The target was a Roadblock/LAMTOR2 domain-containing protein.

Target sequence: MQETLDALREIPHVISVEFLDKENNNTGLSFQQLSALLNKKSRLTLIGNEGCAVFFENKSSIFLVRTEANVNLGAIDLLIDSLKKRA

Starting minibinder sequence: NPSLSFREMIQAALLHPQRLLAPSQVEPIPPPSASSAAADRRYRRPLRRNLRLARRRGERALVLRTVDRDDDGGGDGDDDDAGTAAYLLRLPQ

Modelled complex:
Amino acid sequence: MQETLDALREIPHVISVEFLDKENNNTGLSFQQLSALLNKKSRLTLIGNEGCAVFFENKSSIFLVRTEANVNLGAIDLLIDSLKKRA
Amino acid sequence: NPSLSFREMIQAALLHPQRLLAPSQVEPIPPPSASSAAADRRYRRPLRRNLRLARRRGERALVLRTVDRDDDGGGDGDDDDAGTAAYLLRLPQ
């Protein structure tokens, strides 16, 4: 787990990798809204002109990766997929 | 060309599961053909292309891609394409 999170942080153009809970949630959504956003999803990727946001679930926890627009999304997907295979 | 901040993208993404976007605001992005590299199977190249085209049209937009939770569906292995969908969301100016 922690090794994969650290690897995500080292990908060029990744701004942050955060664990989201009631105390650490700067998304502007309540945790209930975050749960609704990820309802029946393991990952949600937003791509905009100024950056990307990747939400993923692992072991009932929600994580958020924030990036600049030119990030290698494939590298992010590969690392997140490695977590799923260790379930 | 209006940009979307990180917070605006997240708040706009919530409109999709809440069904608050009109049908004309939600454009499905078809999956790439099987002839592409594995990266294309995850939509990555088509996703950025669709956003770039919307920007060239002056549209305020974002791309949303989802991957379904794996739930042991009948004999399927974990592959990269299972349960993936993508959409271009067009927002008001």
């Amino acid at each position: 787990m922690q090794e994969t999170l650290d690897a995500l942080r080292e990908i060029p153009h990744v701004i942050s990798v955060e664990f989201l809970d009631k105390e650490n949630n700067n998304t502007g959504l309540s945790f209930q809204q975050l749960s609704a956003l990820l309802n029946k999803k393991s990952r949600l990727t937003l791509i905009g002109n100024e950056g990307c946001a990747v939400f993923f679930e692992n072991k009932s926890s929600i994580f958020l990766v924030r990036t600049e627009a030119n990030v290698n999304l494939g590298a992010i997907d590969l690392l997140i997929d490695s977590l799923k295979k260790r379930a | 060309n209006p940009s979307l901040s990180f917070r605006e993208m997240i708040q706009a993404a919530l409109l999709h599961p809440q069904r608050l976007l009109a049908p004309s605001q939600v454009e499905p992005i078809p999956p790439p053909s099987a002839s592409s590299a594995a990266a294309d199977r995850r939509y990555r190249r088509p996703l950025r292309r669709n956003l770039r085209l919307a920007r060239r049209r002056g549209e305020r937009a974002l791309v949303l891609r989802t991957v379904d939770r794996d739930d042991d569906g009948g004999g399927d292995g974990d592959d990269d394409d299972a349960g993936t969908a993508a959409y271009l969301l067009r927002l008001p100016q």

All structures and outcomes here were computed predictions, and none was checked by experiment.

The first step made the binder substitutions V63->M, V67->Y and R69->W, and the variant ranked far worse than the starting design, which remained the template. V63 and V67, in the binder's second strand, had paired backbone to backbone with target I47, S42 and R43. R69, in the following loop, had formed a salt bridge with target E57. With three bulkier side chains the binder could not be placed reliably, so no single cause could be identified.

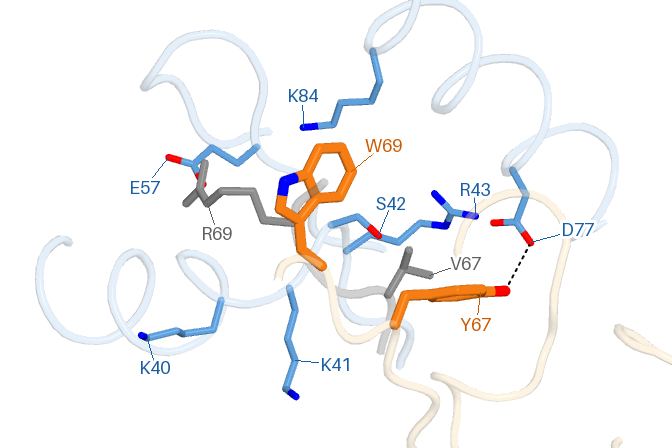
V67->Y and R69->W near target K40, S42, R43 and E57, with old side chains in gray, new ones in orange and target residues in blue. Here and below, any dashes link polar atoms that lie close in one sampled model; the text follows the consensus of the predictions, so the two can differ.

P17->K and D40->A together outperformed the template in silico and were carried forward. Position 17, in the binder's first helix, rested against target L37 as either residue, while position 40, in the second helix, had no lasting contact. Elsewhere, binder L62 gained contact with target L46, and binder R69 with target K40. Replacing proline and aspartate may have steadied the helices, but neither substitution was tested alone.

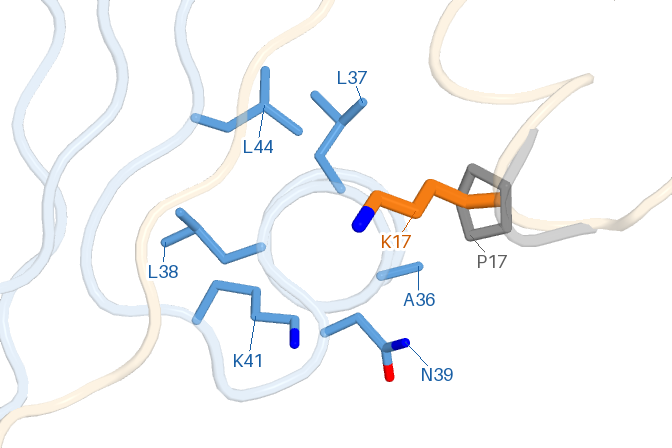
P17->K beside target A36, L37 and N39.

K17->P with L62->V was predicted to impair binding severely, and both were discarded. The restored proline lost the lysine's contact with target L37, whereas V62, in the second strand, still met target L46. Binder I10 and L14 also lost target L29 and Q33, respectively, which suggested that the first helix sat differently.

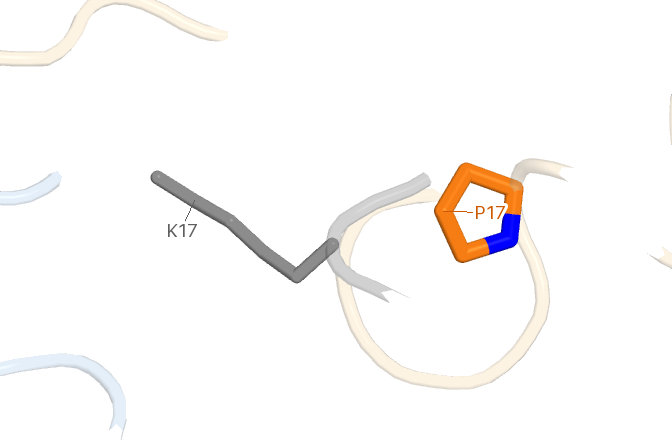
K17->P, with the previous binder overlaid on the new pose.

The next step, F6->L and L62->A, ranked level with the template and was not adopted. In the first helix, F6 had lain against target A53, L64 and R66, and leucine kept only R66. Alanine gave up target L46 and merely grazed target I47. Both positions appeared to tolerate some loss of hydrophobic bulk.

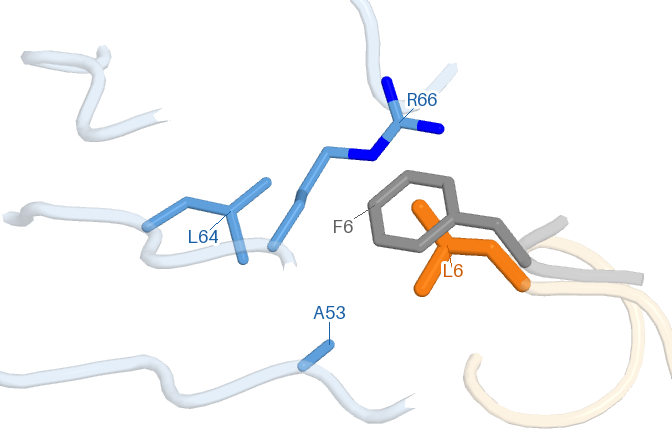
F6->L beside target A53, L64 and R66.

With A13->Y and L64->K, the design underperformed by a wide margin in silico, and the template stood. A13 in the first helix and L64 in the second strand had both touched target L46, with L64 also reaching target L44. The variant had no dependable bound arrangement. A large ring could have crowded this hydrophobic patch, and a lysine would probably be costly to bury there.

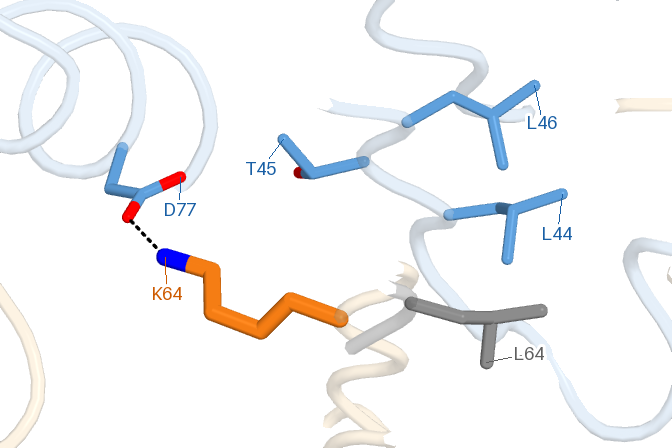
Binder L64->K near target L44, T45 and L46.

F6->E and L64->M left predicted binding essentially unchanged, and neither was kept. Glutamate exchanged the ring's broader packing for a salt bridge with target R66, which may have compensated. Methionine, hydrophobic like the leucine it replaced, still covered target L44 and L46.

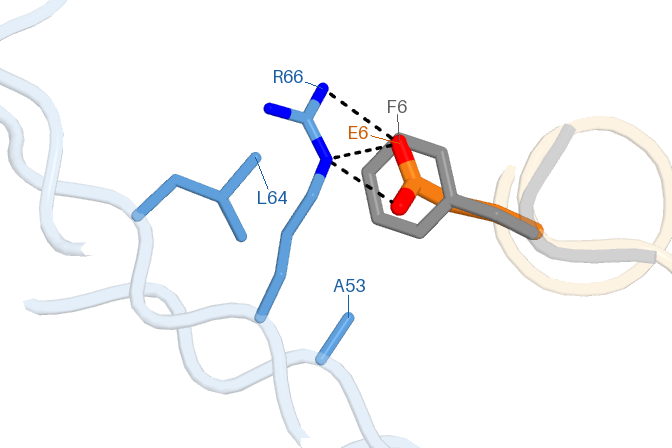
F6->E beside target A53, L64 and R66.

L64->V paired with D68->E ranked about the same as the template, which was retained. The shorter valine held target L46 but no longer reached target L44. Further along the strand, glutamate lost the aspartate's salt bridge to target K41 and its backbone hydrogen bond to target S42, so those contacts seemed dispensable here.

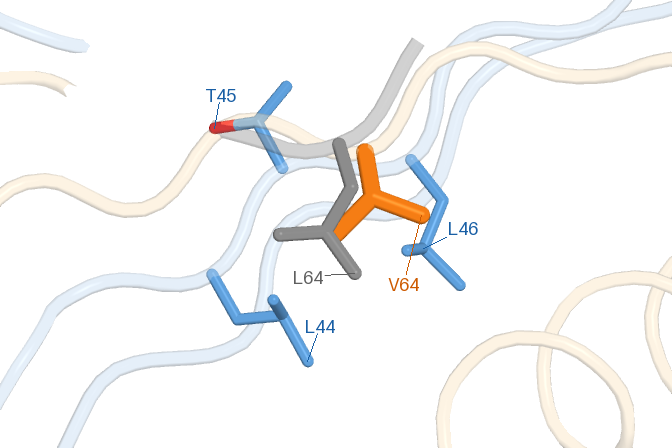
Binder L64->V beside target L44, T45 and L46.

P46->T, L62->V and D81->A were predicted to improve binding, and this variant became the template. V62 kept the contact with target L46. Binder positions 46, in the second helix, and 81, in a loop, made no persistent contact before or after. Binder F6 gained target G51 and C52, and binder M9 gained target L46. Removing a helical proline or a negative charge may have helped, though the contacts did not settle this. Valine's presence here also suggested that the earlier setback with L62->V owed more to K17->P.

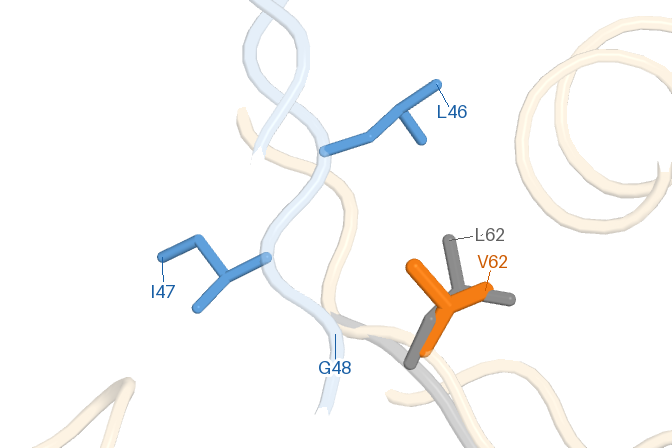
L62->V beside target L46, I47 and G48.

The step combining L4->D and R44->H ranked worse and was dropped. From the second helix, R44 had lain across target L73 and G74 and formed a salt bridge with target D77. Histidine kept L73 but offered D77 only a hydrogen bond. In the binder's opening loop, position 4 lost a faint contact with target E50, and neighbouring S3 lost its hydrogen bond to that residue, perhaps because the new aspartate repelled it.

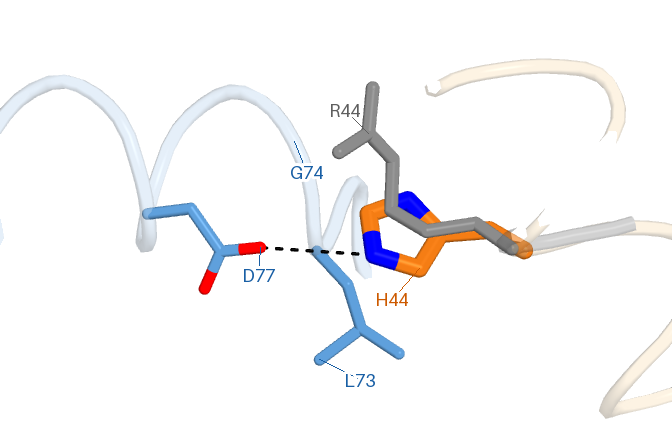
R44->H beside target L73, G74 and D77.

V62->P, V63->L and D68->V underperformed heavily in silico and were rejected. In the template, these strand positions had engaged target L46, I47 and K41, respectively, but the variant could not be positioned with confidence. Proline suits a regular strand poorly and may have disturbed the adjacent backbone pairing, although its effect was not isolated.

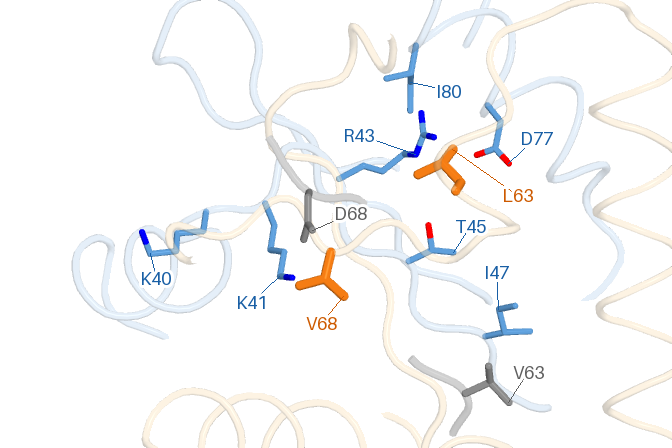
D68->V and V63->L, overlaid on the template's pose, near target K40, K41, T45 and I47.

Together, I10->V, R48->A and D68->P were predicted to impair binding, so the template stayed. In the first helix, valine kept target L29 and F55 but lost T27. Alanine removed the hydrogen bonds that R48 had made from the second helix to the backbone of target A69 and V71. Proline gave up the salt bridge to target K41, though its backbone bonded to target S42. Any of these losses could have contributed.

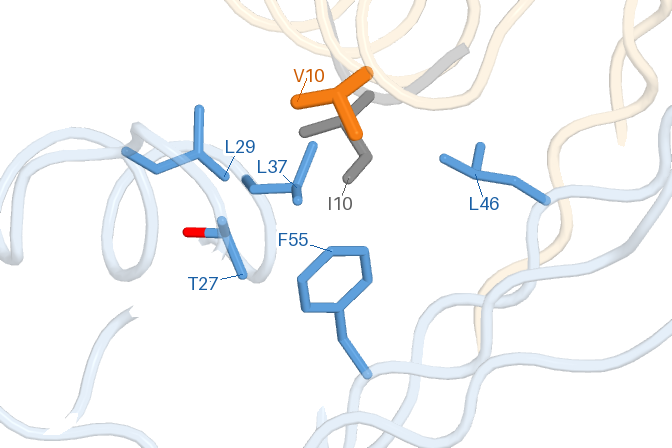
I10->V beside target T27, L29 and F55.

L14->A, R44->Y and R69->K performed on a par with the template in silico and were not taken up. Alanine, in the first helix, kept target L29 but lost Q33. Tyrosine lay against target I47, L73 and D77 and hydrogen-bonded to D77, possibly making up for the lost salt bridge. Lysine preserved both the salt bridge to target E57 and the backbone pairing with target K40.

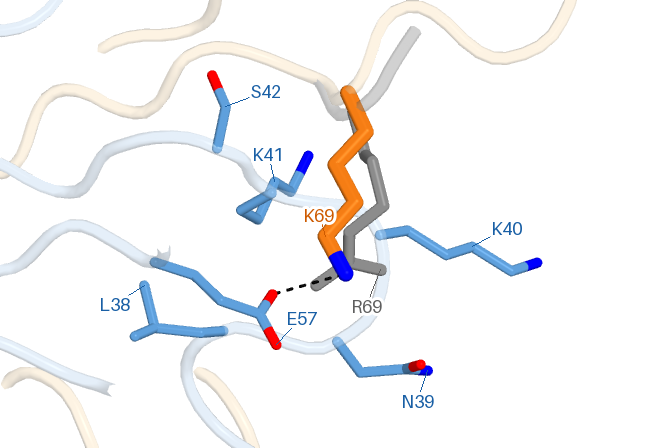
R69->K beside target K40, K41, S42 and E57.

The variant carrying L47->R and V62->I ranked far worse and was set aside. Arginine, in the second helix, still touched target I47, but it brought a charge against a hydrophobic side chain. Isoleucine only brushed target L46, where valine had packed. Either the misplaced charge or a poorer strand fit could have been responsible.

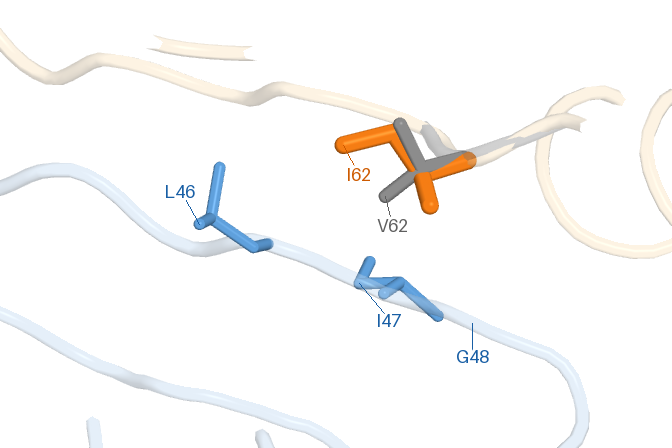
V62->I near target L46, I47 and G48.

K17->D and R65->I made no clear difference to predicted binding, leaving the template in place. Aspartate kept target L37 but lost target A36 and a hydrogen bond to the backbone of target N39. In the strand, isoleucine retained the backbone pairing with target T45 and added packing against target T45 and I47. That packing, with relief from the like charge of target R43, may have offset the lost salt bridge to target D77.

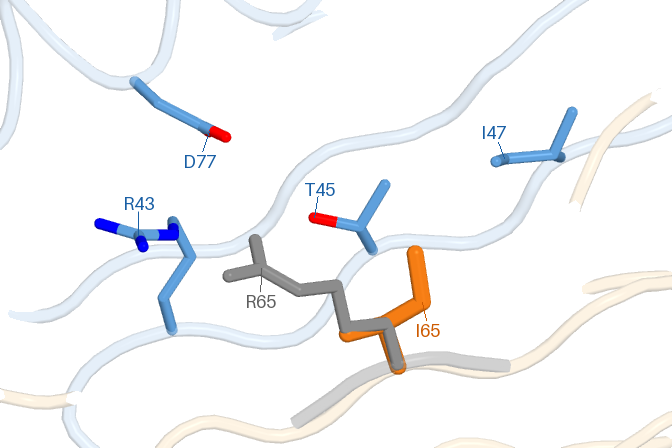
R65->I beside target R43, T45, I47 and D77.

V63->I with R69->I underperformed in silico and went no further. I63 reproduced the valine's contacts with target I47. I69 stayed against the target loop but lost the salt bridge to target E57 and the hydrogen bonds to the backbone of target L38, K40 and K41, making it the likelier cause.

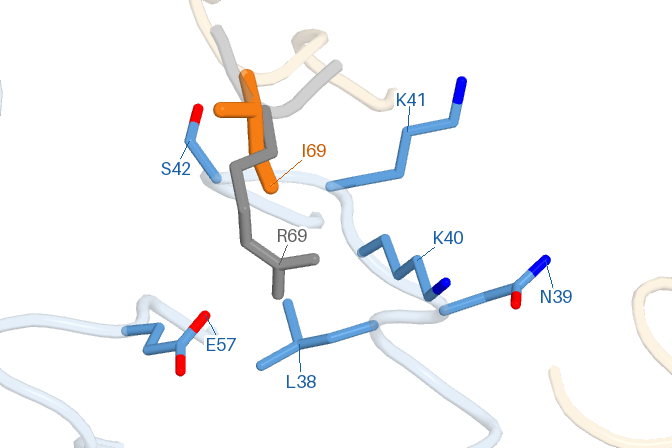
R69->I near target L38, K40, K41 and E57.

After L64->W, R65->N and D68->E, the design ranked worse, and the template was kept. Tryptophan still covered target L44 and L46, but binder L14 lost target L29, a possible sign of crowding. Asparagine maintained the backbone pairing with target T45 while losing the salt bridge to target D77, with no packing in return. Glutamate lost the salt bridge to target K41, though that had been tolerated earlier.

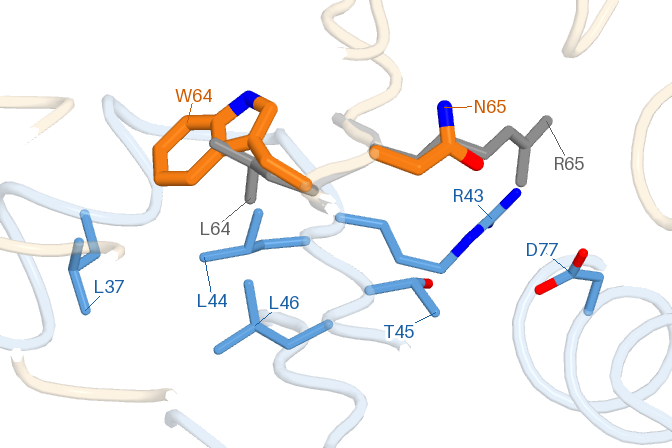
Binder L64->W and R65->N near target L44, T45, L46 and D77.

L51->Y, R65->L and D68->K were predicted to impair binding and were not retained. L51, in the second helix, had covered target I47, G48 and N49. Tyrosine left I47 and hydrogen-bonded to the backbone of N49. L65 packed against target T45 but lost the salt bridge to target D77, and K68 put a positive charge near target K41, where repulsion was plausible.

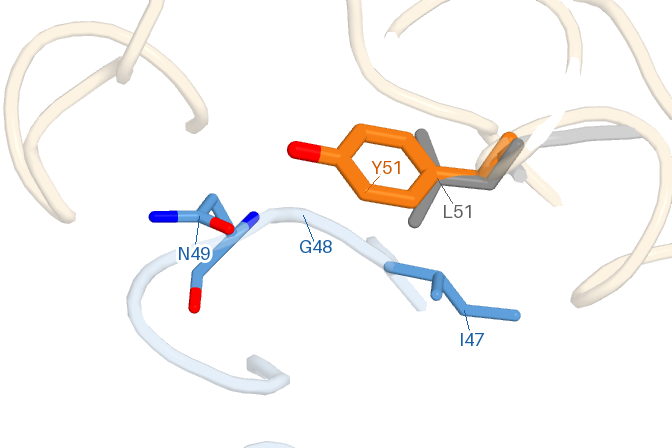
L51->Y near target I47, G48 and N49.

The pair L51->E and D68->T ranked far worse, so the template was unchanged. Glutamate touched only target I47, and threonine lost the salt bridge to target K41. The binder shifted on the target, and its R44 came away from target L73 and G74. A carboxylate facing a hydrophobic surface may have unseated the second helix.

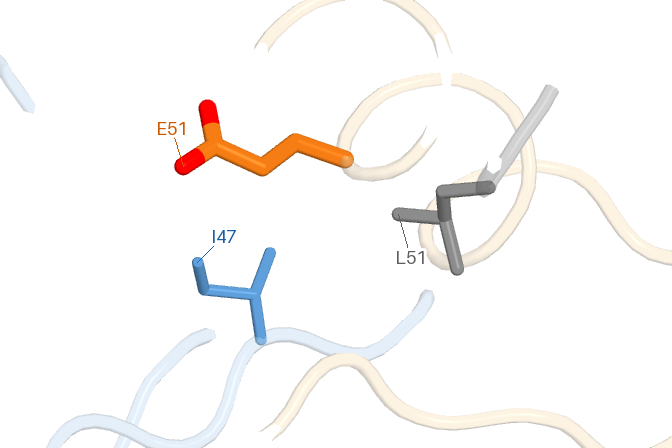
L51->E beside target I47, with the previous binder overlaid on the new pose.

F6->I and R69->Q underperformed the template in silico and were discarded. Isoleucine only skimmed target A53 and R66, whereas the ring had packed against those and target I15, G51 and C52. Glutamine reduced the salt bridge with target E57 to a hydrogen bond and lost the backbone pairing with target K40. Since other replacements of F6 had been tolerated on an earlier template, the lost charge was the stronger suspect.

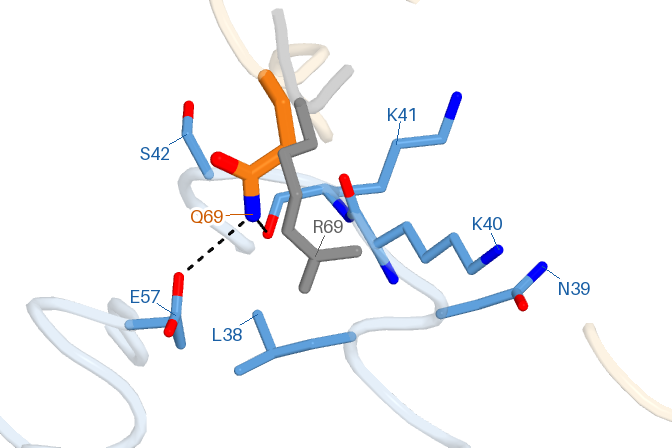
R69->Q beside target K40, K41, S42 and E57.

The best design overall carried P17->K, D40->A, P46->T, L62->V and D81->A. It ranked far better than the start, and its interface was predicted with confidence.

Final sequence: NPSLSFREMIQAALLHKQRLLAPSQVEPIPPPSASSAAAARRYRRTLRRNLRLARRRGERAVVLRTVDRDDDGGGDGDDDAAGTAAYLLRLPQ

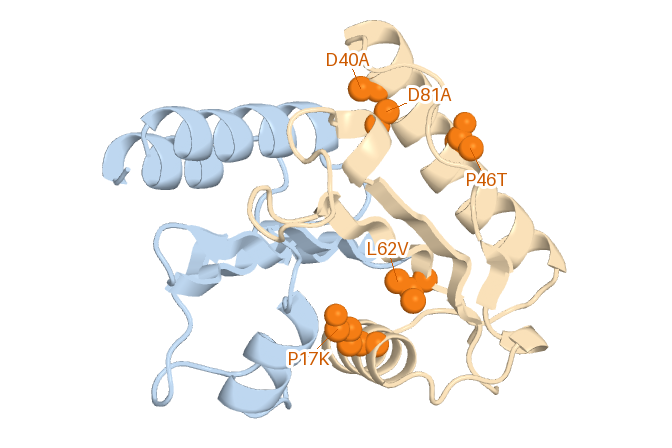
The final complex, with the target in pale blue, the binder in pale orange and side chains that differ from the start as orange spheres.

The predictions favored a binder strand whose positions 63, 65 and 67 paired with the target backbone from S42 to I47, with hydrophobic side chains of modest size around target L44, L46 and I47. On the binder, that meant valine at 62 and 63, leucine, methionine or valine at 64, alanine at 13, and leucine at 47 and 51. Binder I10 extended this surface to target L29 and F55. At the edges, the preferred designs had arginine or lysine at 69 for target E57, arginine or tyrosine at 44 for target L73 and D77, and arginine at 48 for the backbone of target A69 and V71. Binder positions 6, 14 and 65 accepted some variety.

Because substitutions always came in groups, these preferences remained inferences. With that caution, the predictions favored avoiding proline in the binder's helices and pairing strand, charges at 47, 51 and 64, large aromatic rings at 13, 51 and 64, and the loss of positive charge at 69.